Shaping a nanobody against an immunity protein 40 domain

The target is an Immunity protein 40 domain-containing protein from Rhizobium smilacinae, and the sequence used here may be just one domain of it. Its binding site is a patch of beta strands bordered by loops, and the binder is a nanobody (VHH).

Target sequence: MMRQRLLRDSKMIIAWSAEIDAILSIGRPLFPEHRNWALSRPEALSALAELRKRGIGVLGGDLLVFQSGRFEHTYDNWHCDPVEHERNDVFVNRSINAAIGYVEAYPEGESPPFFVIVPLRTPCA

Starting nanobody: QVQLVESGGGLVQAGGSLRLSCAASGRTSSLHNVGWFRQAQGKEREFVATILLLGGYTYYTNSVKGRFTISRDDATNTVYLQMNSLKPEDTAIYYCAAVRRFAGLLGSRQDVYDYWGQGTQVTVSS

Folding the sequences together gives this model.
Amino acid sequence: MMRQRLLRDSKMIIAWSAEIDAILSIGRPLFPEHRNWALSRPEALSALAELRKRGIGVLGGDLLVFQSGRFEHTYDNWHCDPVEHERNDVFVNRSINAAIGYVEAYPEGESPPFFVIVPLRTPCA
Amino acid sequence: QVQLVESGGGLVQAGGSLRLSCAASGRTSSLHNVGWFRQAQGKEREFVATILLLGGYTYYTNSVKGRFTISRDDATNTVYLQMNSLKPEDTAIYYCAAVRRFAGLLGSRQDVYDYWGQGTQVTVSS
Repeated sequence: MMRQRLLRDSKMIIAWSAEIDAILSIGRPLFPEHRNWALSRPEALSALAELRKRGIGVLGGDLLVFQSGRFEHTYDNWHCDPVEHERNDVFVNRSINAAIGYVEAYPEGESPPFFVIVPLRTPCA
Repeated sequence: QVQLVESGGGLVQAGGSLRLSCAASGRTSSLHNVGWFRQAQGKEREFVATILLLGGYTYYTNSVKGRFTISRDDATNTVYLQMNSLKPEDTAIYYCAAVRRFAGLLGSRQDVYDYWGQGTQVTVSS
């Protein structure tokens, strides 16, 4: 029996769930208070494909750039809201497609973009 | 068309605890983030904590990490700020704020929030 609080002093803190964290942790960890990862464009697309396979939708995400040794907010983000009475499998496909579209279309700048994905931990409906 | 009402403020000695409540009414079903901000006398309003309602994602300004916990109760449309180990520096008017759109990591910015409560005073005596 493992408790979330007992693991706080270990090397691993659960951000979303063991399953989701295993998918997102291919990226760079953000500060502990954010409890998420910054993903390069290829990493974000890979994570989104895995989230779809696991039936996990995405509420949205944030755009950062890495400069001067730290992540900086671009003030860009995207989101996809569940629709009333929407089945989870429908939301998963819709939200993953929206996220992939946003990630693929986001322009390259002088600093490469990094994506912070916010999953839907609890299935809708 | 969302109304927010804070409660739970008061006078407490340093080291003590308070729990603030933010009750939301009106068209609340599409709220994405609820946050707490505070404003000390003569200072600018500053971010304290935010919660992404659908995902439960939370984060905090550095000075309150480990002492404050934001949480919510969907049954009552209420968001809480549990404040432990209070310090005189925590003295401020605490405001609840909410927004319908996804704020994500921008939930620390007050200009993202559309709805604000009237505030509740917290006074921490030494």

Numbering runs sequentially along each chain, with no antibody scheme. The target's strands offer nonpolar L59, L64, V116 and V118, the glycines G60 and G61, and polar D62, H73, N77 and H79. Its loops add W16, H34, Y75 and D81. Every structure and change in binding described here is a computed prediction rather than a measurement. Each step makes one replacement in the best design so far, the incumbent.

We begin with L105→V in CDR3. The leucine rests against target H34, D62, L64 and V116, with a backbone hydrogen bond to D62. Predicted affinity after the replacement stands far below that of the incumbent, so leucine stays. The variant has no reliable pose from which to read contacts. Valine is shorter and branches next to the backbone, so it plausibly cannot reach the surface that leucine covers.

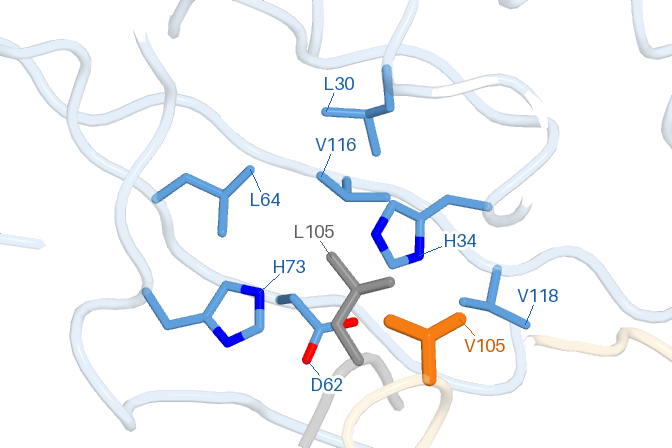
L105→V laid onto the earlier design's pose, with the old side chain gray, the new one orange, and target residues including H34, D62, L64 and V116 blue. Each close-up shows one of several predicted models, with close polar atoms joined by dashes; only those that persist from model to model count as bonds in the text.

Consider L52→F in CDR2, where the leucine only grazes target L59 and V118. Relative to the incumbent, predicted affinity is sharply lowered, and the replacement is dropped. No trustworthy complex emerges. Light contact need not mean spare room, and a rigid phenyl ring may be too much for this space.

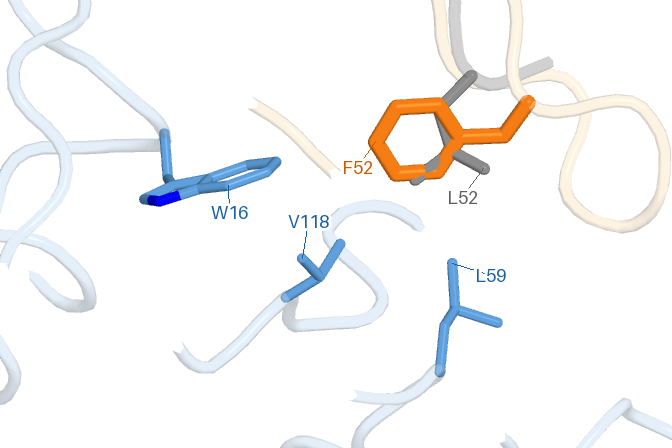
L52→F with target W16, L59 and V118.

Next comes G55→A, at a CDR2 glycine whose backbone hydrogen-bonds to target R121. After this replacement the binder is predicted to bind tighter, and it becomes the incumbent. The pose shifts, and in place of that hydrogen bond the alanine brushes target I14, A15, W16, L59, V118, P119 and L120. A methyl group may suit this largely nonpolar surface, and it may also restrain the loop.

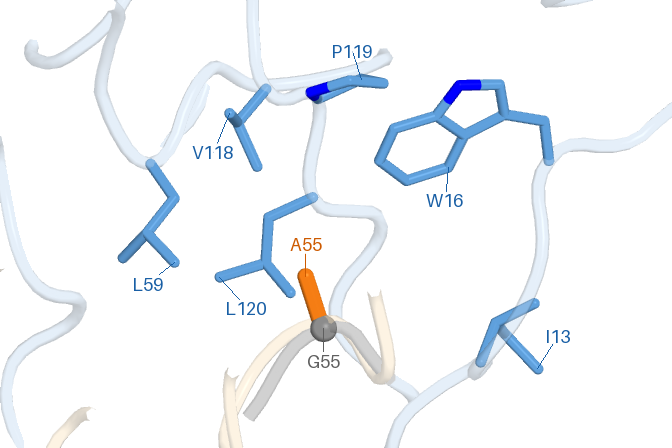
G55→A, with the old binder laid onto the new pose, among target I13, W16, L59, V118, P119 and L120.

S108→T alters a CDR3 serine that has no lasting contact with the target. Computed affinity stands about level with that of the incumbent, which keeps its serine. Although the pose shifts, threonine finds no steady partner either, so its extra methyl group presumably matters little.

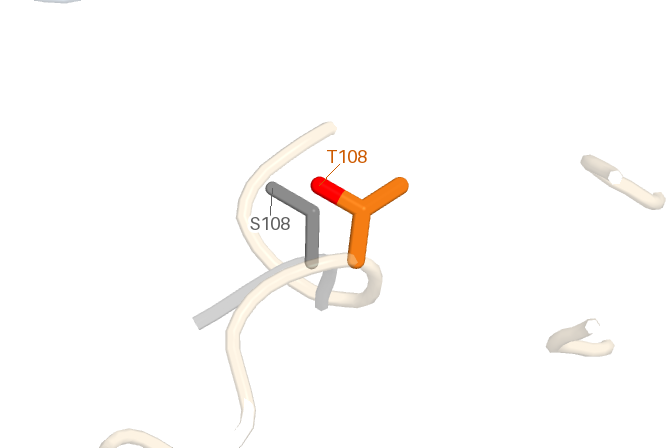
S108→T, with no target residue near enough to be drawn.

Consider L106→Y, at a CDR3 leucine lying against the rings of target H73 and Y75. Predicted affinity is greatly lowered, and the incumbent is retained. The variant cannot be placed on the target with confidence. Aromatic neighbours do not guarantee room for another ring, and tyrosine's length, flat shape or hydroxyl may fit poorly here.

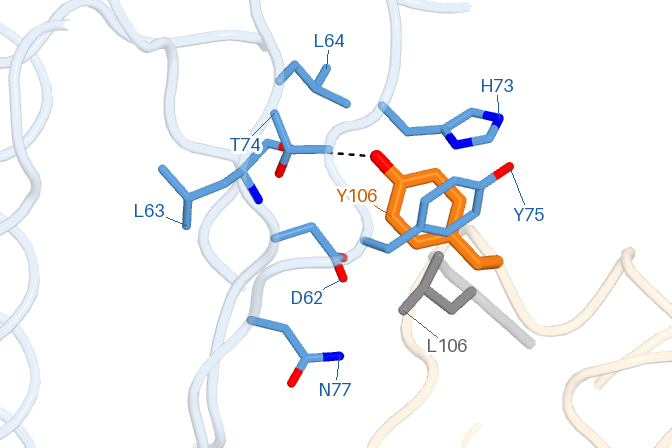
L106→Y with target residues including D62, L64, H73 and Y75.

The next step is L54→P in CDR2, where the leucine contacts target L59. The binder is now expected to bind much more loosely, so the replacement is discarded. Proline still meets target L59, but the pose shifts and the incumbent's salt bridge from framework K65 to target E33 is lost. Proline's constrained backbone may reshape the loop, with effects across the interface.

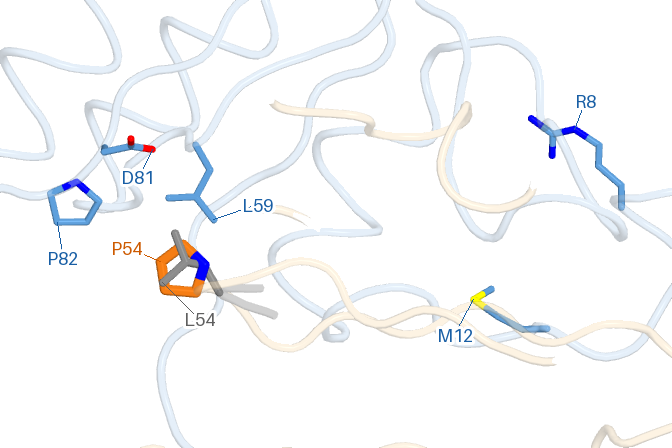
L54→P with target R8, M12, L59, D81 and P82.

L54→Y exchanges the same leucine, the partner of target L59, for an aromatic residue. Modelled affinity stands far below that of the incumbent, and leucine remains. In the shifted pose tyrosine has no steady target contact, and binder K65 again loses its salt bridge to target E33. Together, these two steps suggest that the position needs something close to leucine's size and flexibility.

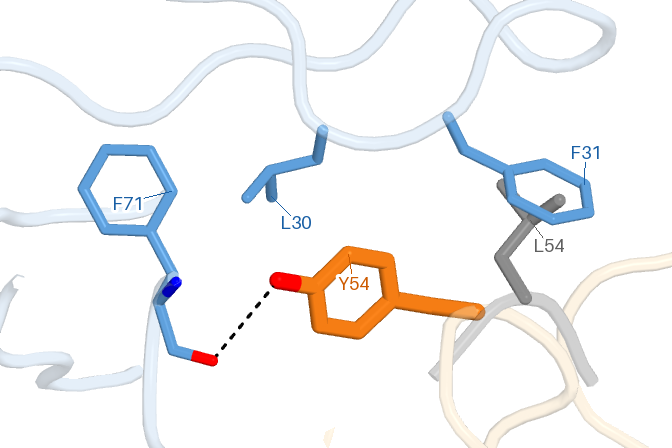
L54→Y, with the old binder laid onto the new pose, near target L30, F31 and F71.

Consider Y57→K. This CDR2 tyrosine lies against target W16 and hydrogen-bonds to target N36. Relative to the incumbent, predicted affinity is lowered, and tyrosine is kept. The binder adopts a different pose, with the lysine against target Y75. A flexible, charged chain is probably a poor substitute for a ring beside tryptophan.

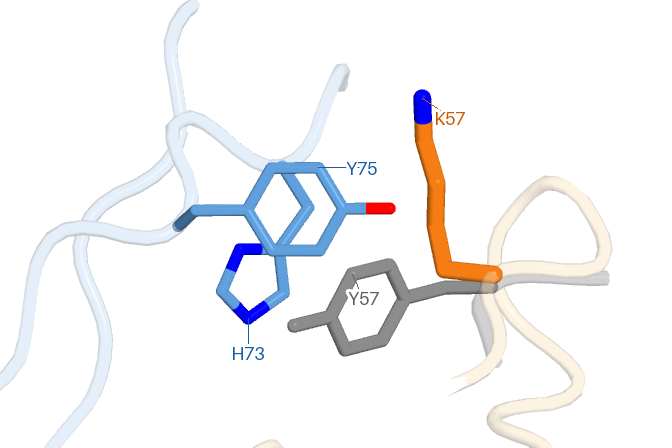
Y57→K, with the old binder laid onto the new pose, beside target H73 and Y75.

L105→V now returns, this time in the design carrying A55. Here the leucine touches target D62 and V116 and keeps its backbone hydrogen bond to D62. After the replacement the binder is predicted to bind far more loosely, leaving the incumbent unchanged. Again no reliable pose is found, so the apparent need for leucine's reach holds in both backgrounds.

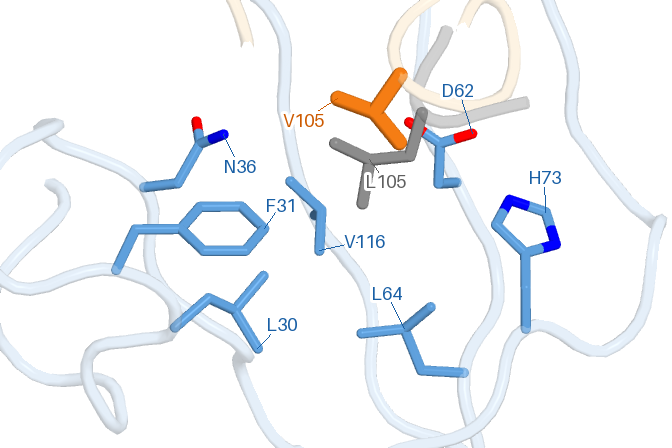
L105→V laid onto the earlier design's pose, with target residues including N36, D62, L64 and V116.

G56→V adds a side chain to a CDR2 glycine that only skims target I14. Predicted affinity stands far below that of the incumbent, so glycine stays. The pose shifts, and valine lightly touches target A15 and W16. Binder L52 gains packing against target V118, while binder F102 loses its contact with target L59. The branched side chain may distort the loop enough to unsettle packing elsewhere.

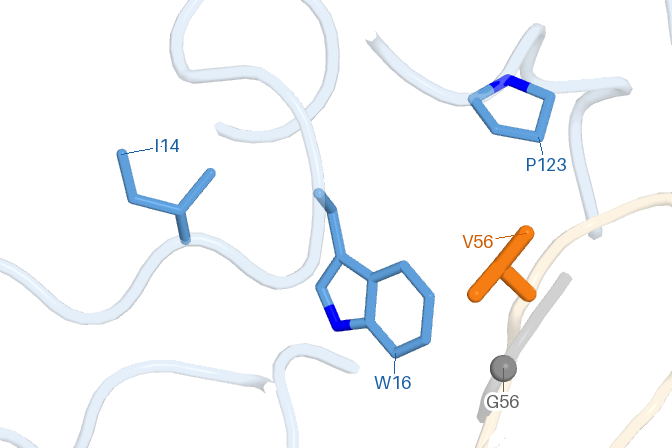
G56→V with target I14, W16 and P123.

Consider G107→S, at a CDR3 glycine with no steady target partner. Computed affinity is raised, and this design, carrying both A55 and S107, becomes the incumbent. The pose shifts, but serine makes no lasting target contact either, so the contacts do not explain the gain. One possibility is that it steadies the loop presenting binder L105 and L106.

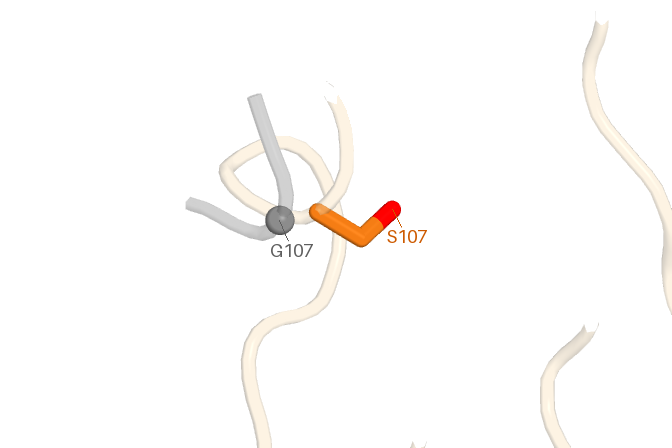
G107→S, with no target residue close enough to be drawn.

Y57→H puts a different ring in place of the tyrosine that meets target W16 and hydrogen-bonds to target N36. The binder is then expected to bind more loosely, and the replacement is set aside. In a shifted pose, histidine keeps the W16 contact but lacks the bond to N36. Lysine lacks it too, which suggests that tyrosine's hydroxyl matters along with its ring.

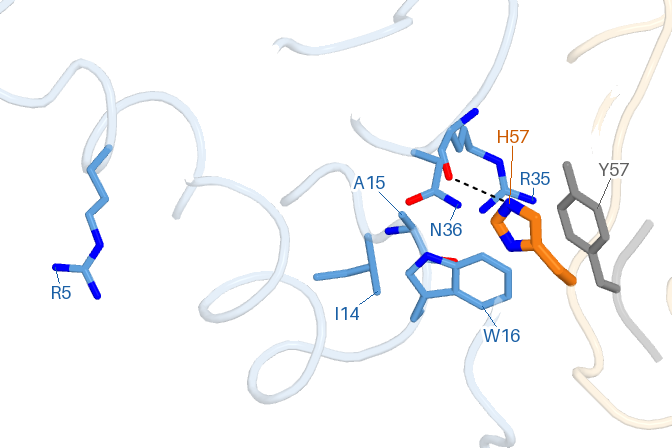
Y57→H with target residues including I14, W16, R35 and N36.

G56→W alters a glycine that has no steady target contact in the present incumbent. Modelled affinity afterwards stands far below the incumbent's, and glycine is retained. No dependable pose is obtained. Since valine also fares badly, the loop may need glycine's backbone freedom or may simply lack room for bulk.

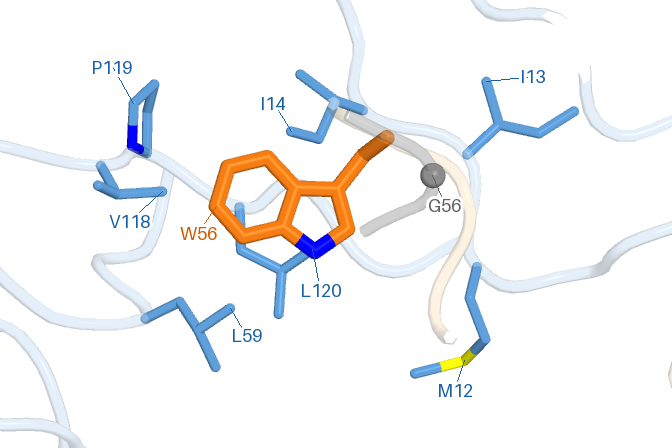
G56→W laid onto the earlier design's pose, with target residues including I13, I14, L59 and V118.

Consider I51→M, at a CDR2 isoleucine with no persistent contact with the target. Predicted affinity is neither clearly raised nor lowered, so the incumbent stands. The pose shifts, and methionine likewise finds no steady partner. This position probably serves the nanobody's own fold, where either nonpolar residue may do.

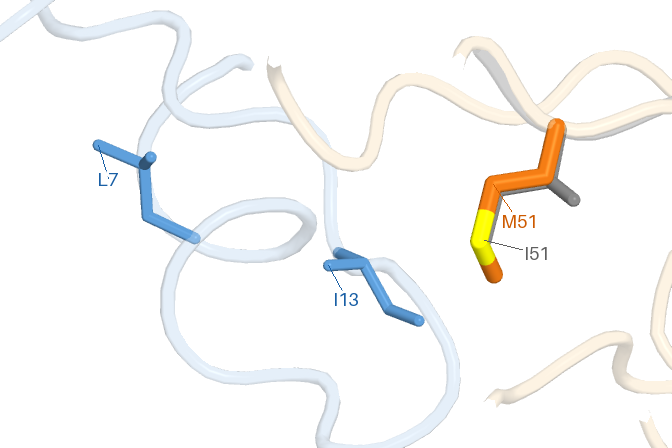
I51→M with target L7 and I13.

T58→Y enlarges a CDR2 threonine that also lacks a steady target contact. After this replacement the binder is predicted to bind more loosely, and threonine stays. The pose shifts, with tyrosine just brushing target I13 and I14. Such glancing contact may not repay the loss of threonine, a residue well suited to beta strands.

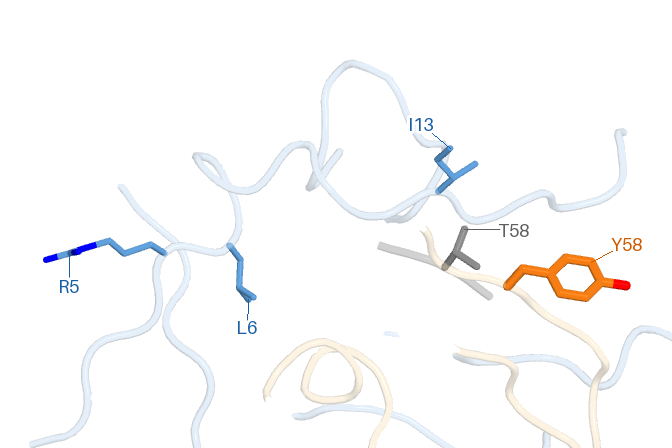
T58→Y with target R5, L6 and I13.

A55→P revisits the alanine introduced earlier, which now lightly touches target I13 and L120. Computed affinity stands far below that of the incumbent, and alanine is kept. The binder takes a different pose, in which proline has no steady target contact. Unlike glycine and alanine, proline locks its backbone and has no amide hydrogen, and either feature could disrupt this loop.

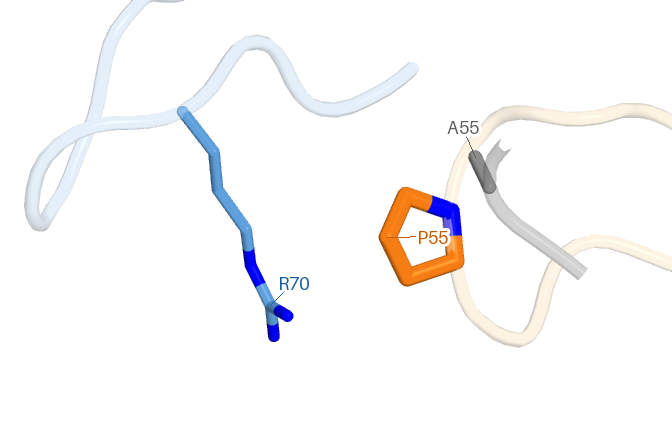
A55→P, with the old binder laid onto the new pose, near target R70.

The best design overall carries G55→A and G107→S. Its predicted binding is far better than that of the starting nanobody, and its interface is modelled with moderate confidence.

Final nanobody: QVQLVESGGGLVQAGGSLRLSCAASGRTSSLHNVGWFRQAQGKEREFVATILLLAGYTYYTNSVKGRFTISRDDATNTVYLQMNSLKPEDTAIYYCAAVRRFAGLLSSRQDVYDYWGQGTQVTVSS

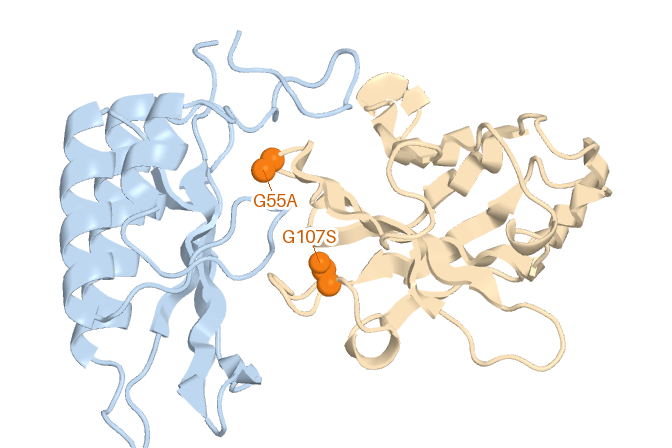
The whole final complex, with the target pale blue, the binder pale orange, and the side chains from G55→A and G107→S as orange spheres.

What does this target want from a binder? In CDR3, the predictions favor leucine at 105, against target D62, L64 and V116, and leucine at 106, against target H73 and Y75. Binder F102 covers target G60, G61 and their neighbours, while binder H32, K65 and R109 hydrogen-bond to target D81, H34 and Y75 respectively, and binder Y59 rests on target H34. No step replaces these five residues, so their value is inferred from contacts alone.

In CDR2, the predictions favor leucines at 52 and 54 around target L59, and tyrosine at 57, able to reach both target W16 and N36. They also favor small residues beside these main contacts: alanine at binder position 55, glycine at 56 and serine at 107. Conservative replacements at 51 and 108 make little predicted difference. The things to avoid, on this evidence, are new aromatic bulk at 52, 54, 56, 58 or 106, proline at 54 or 55, valine at 56 or 105, and lysine or histidine at 57.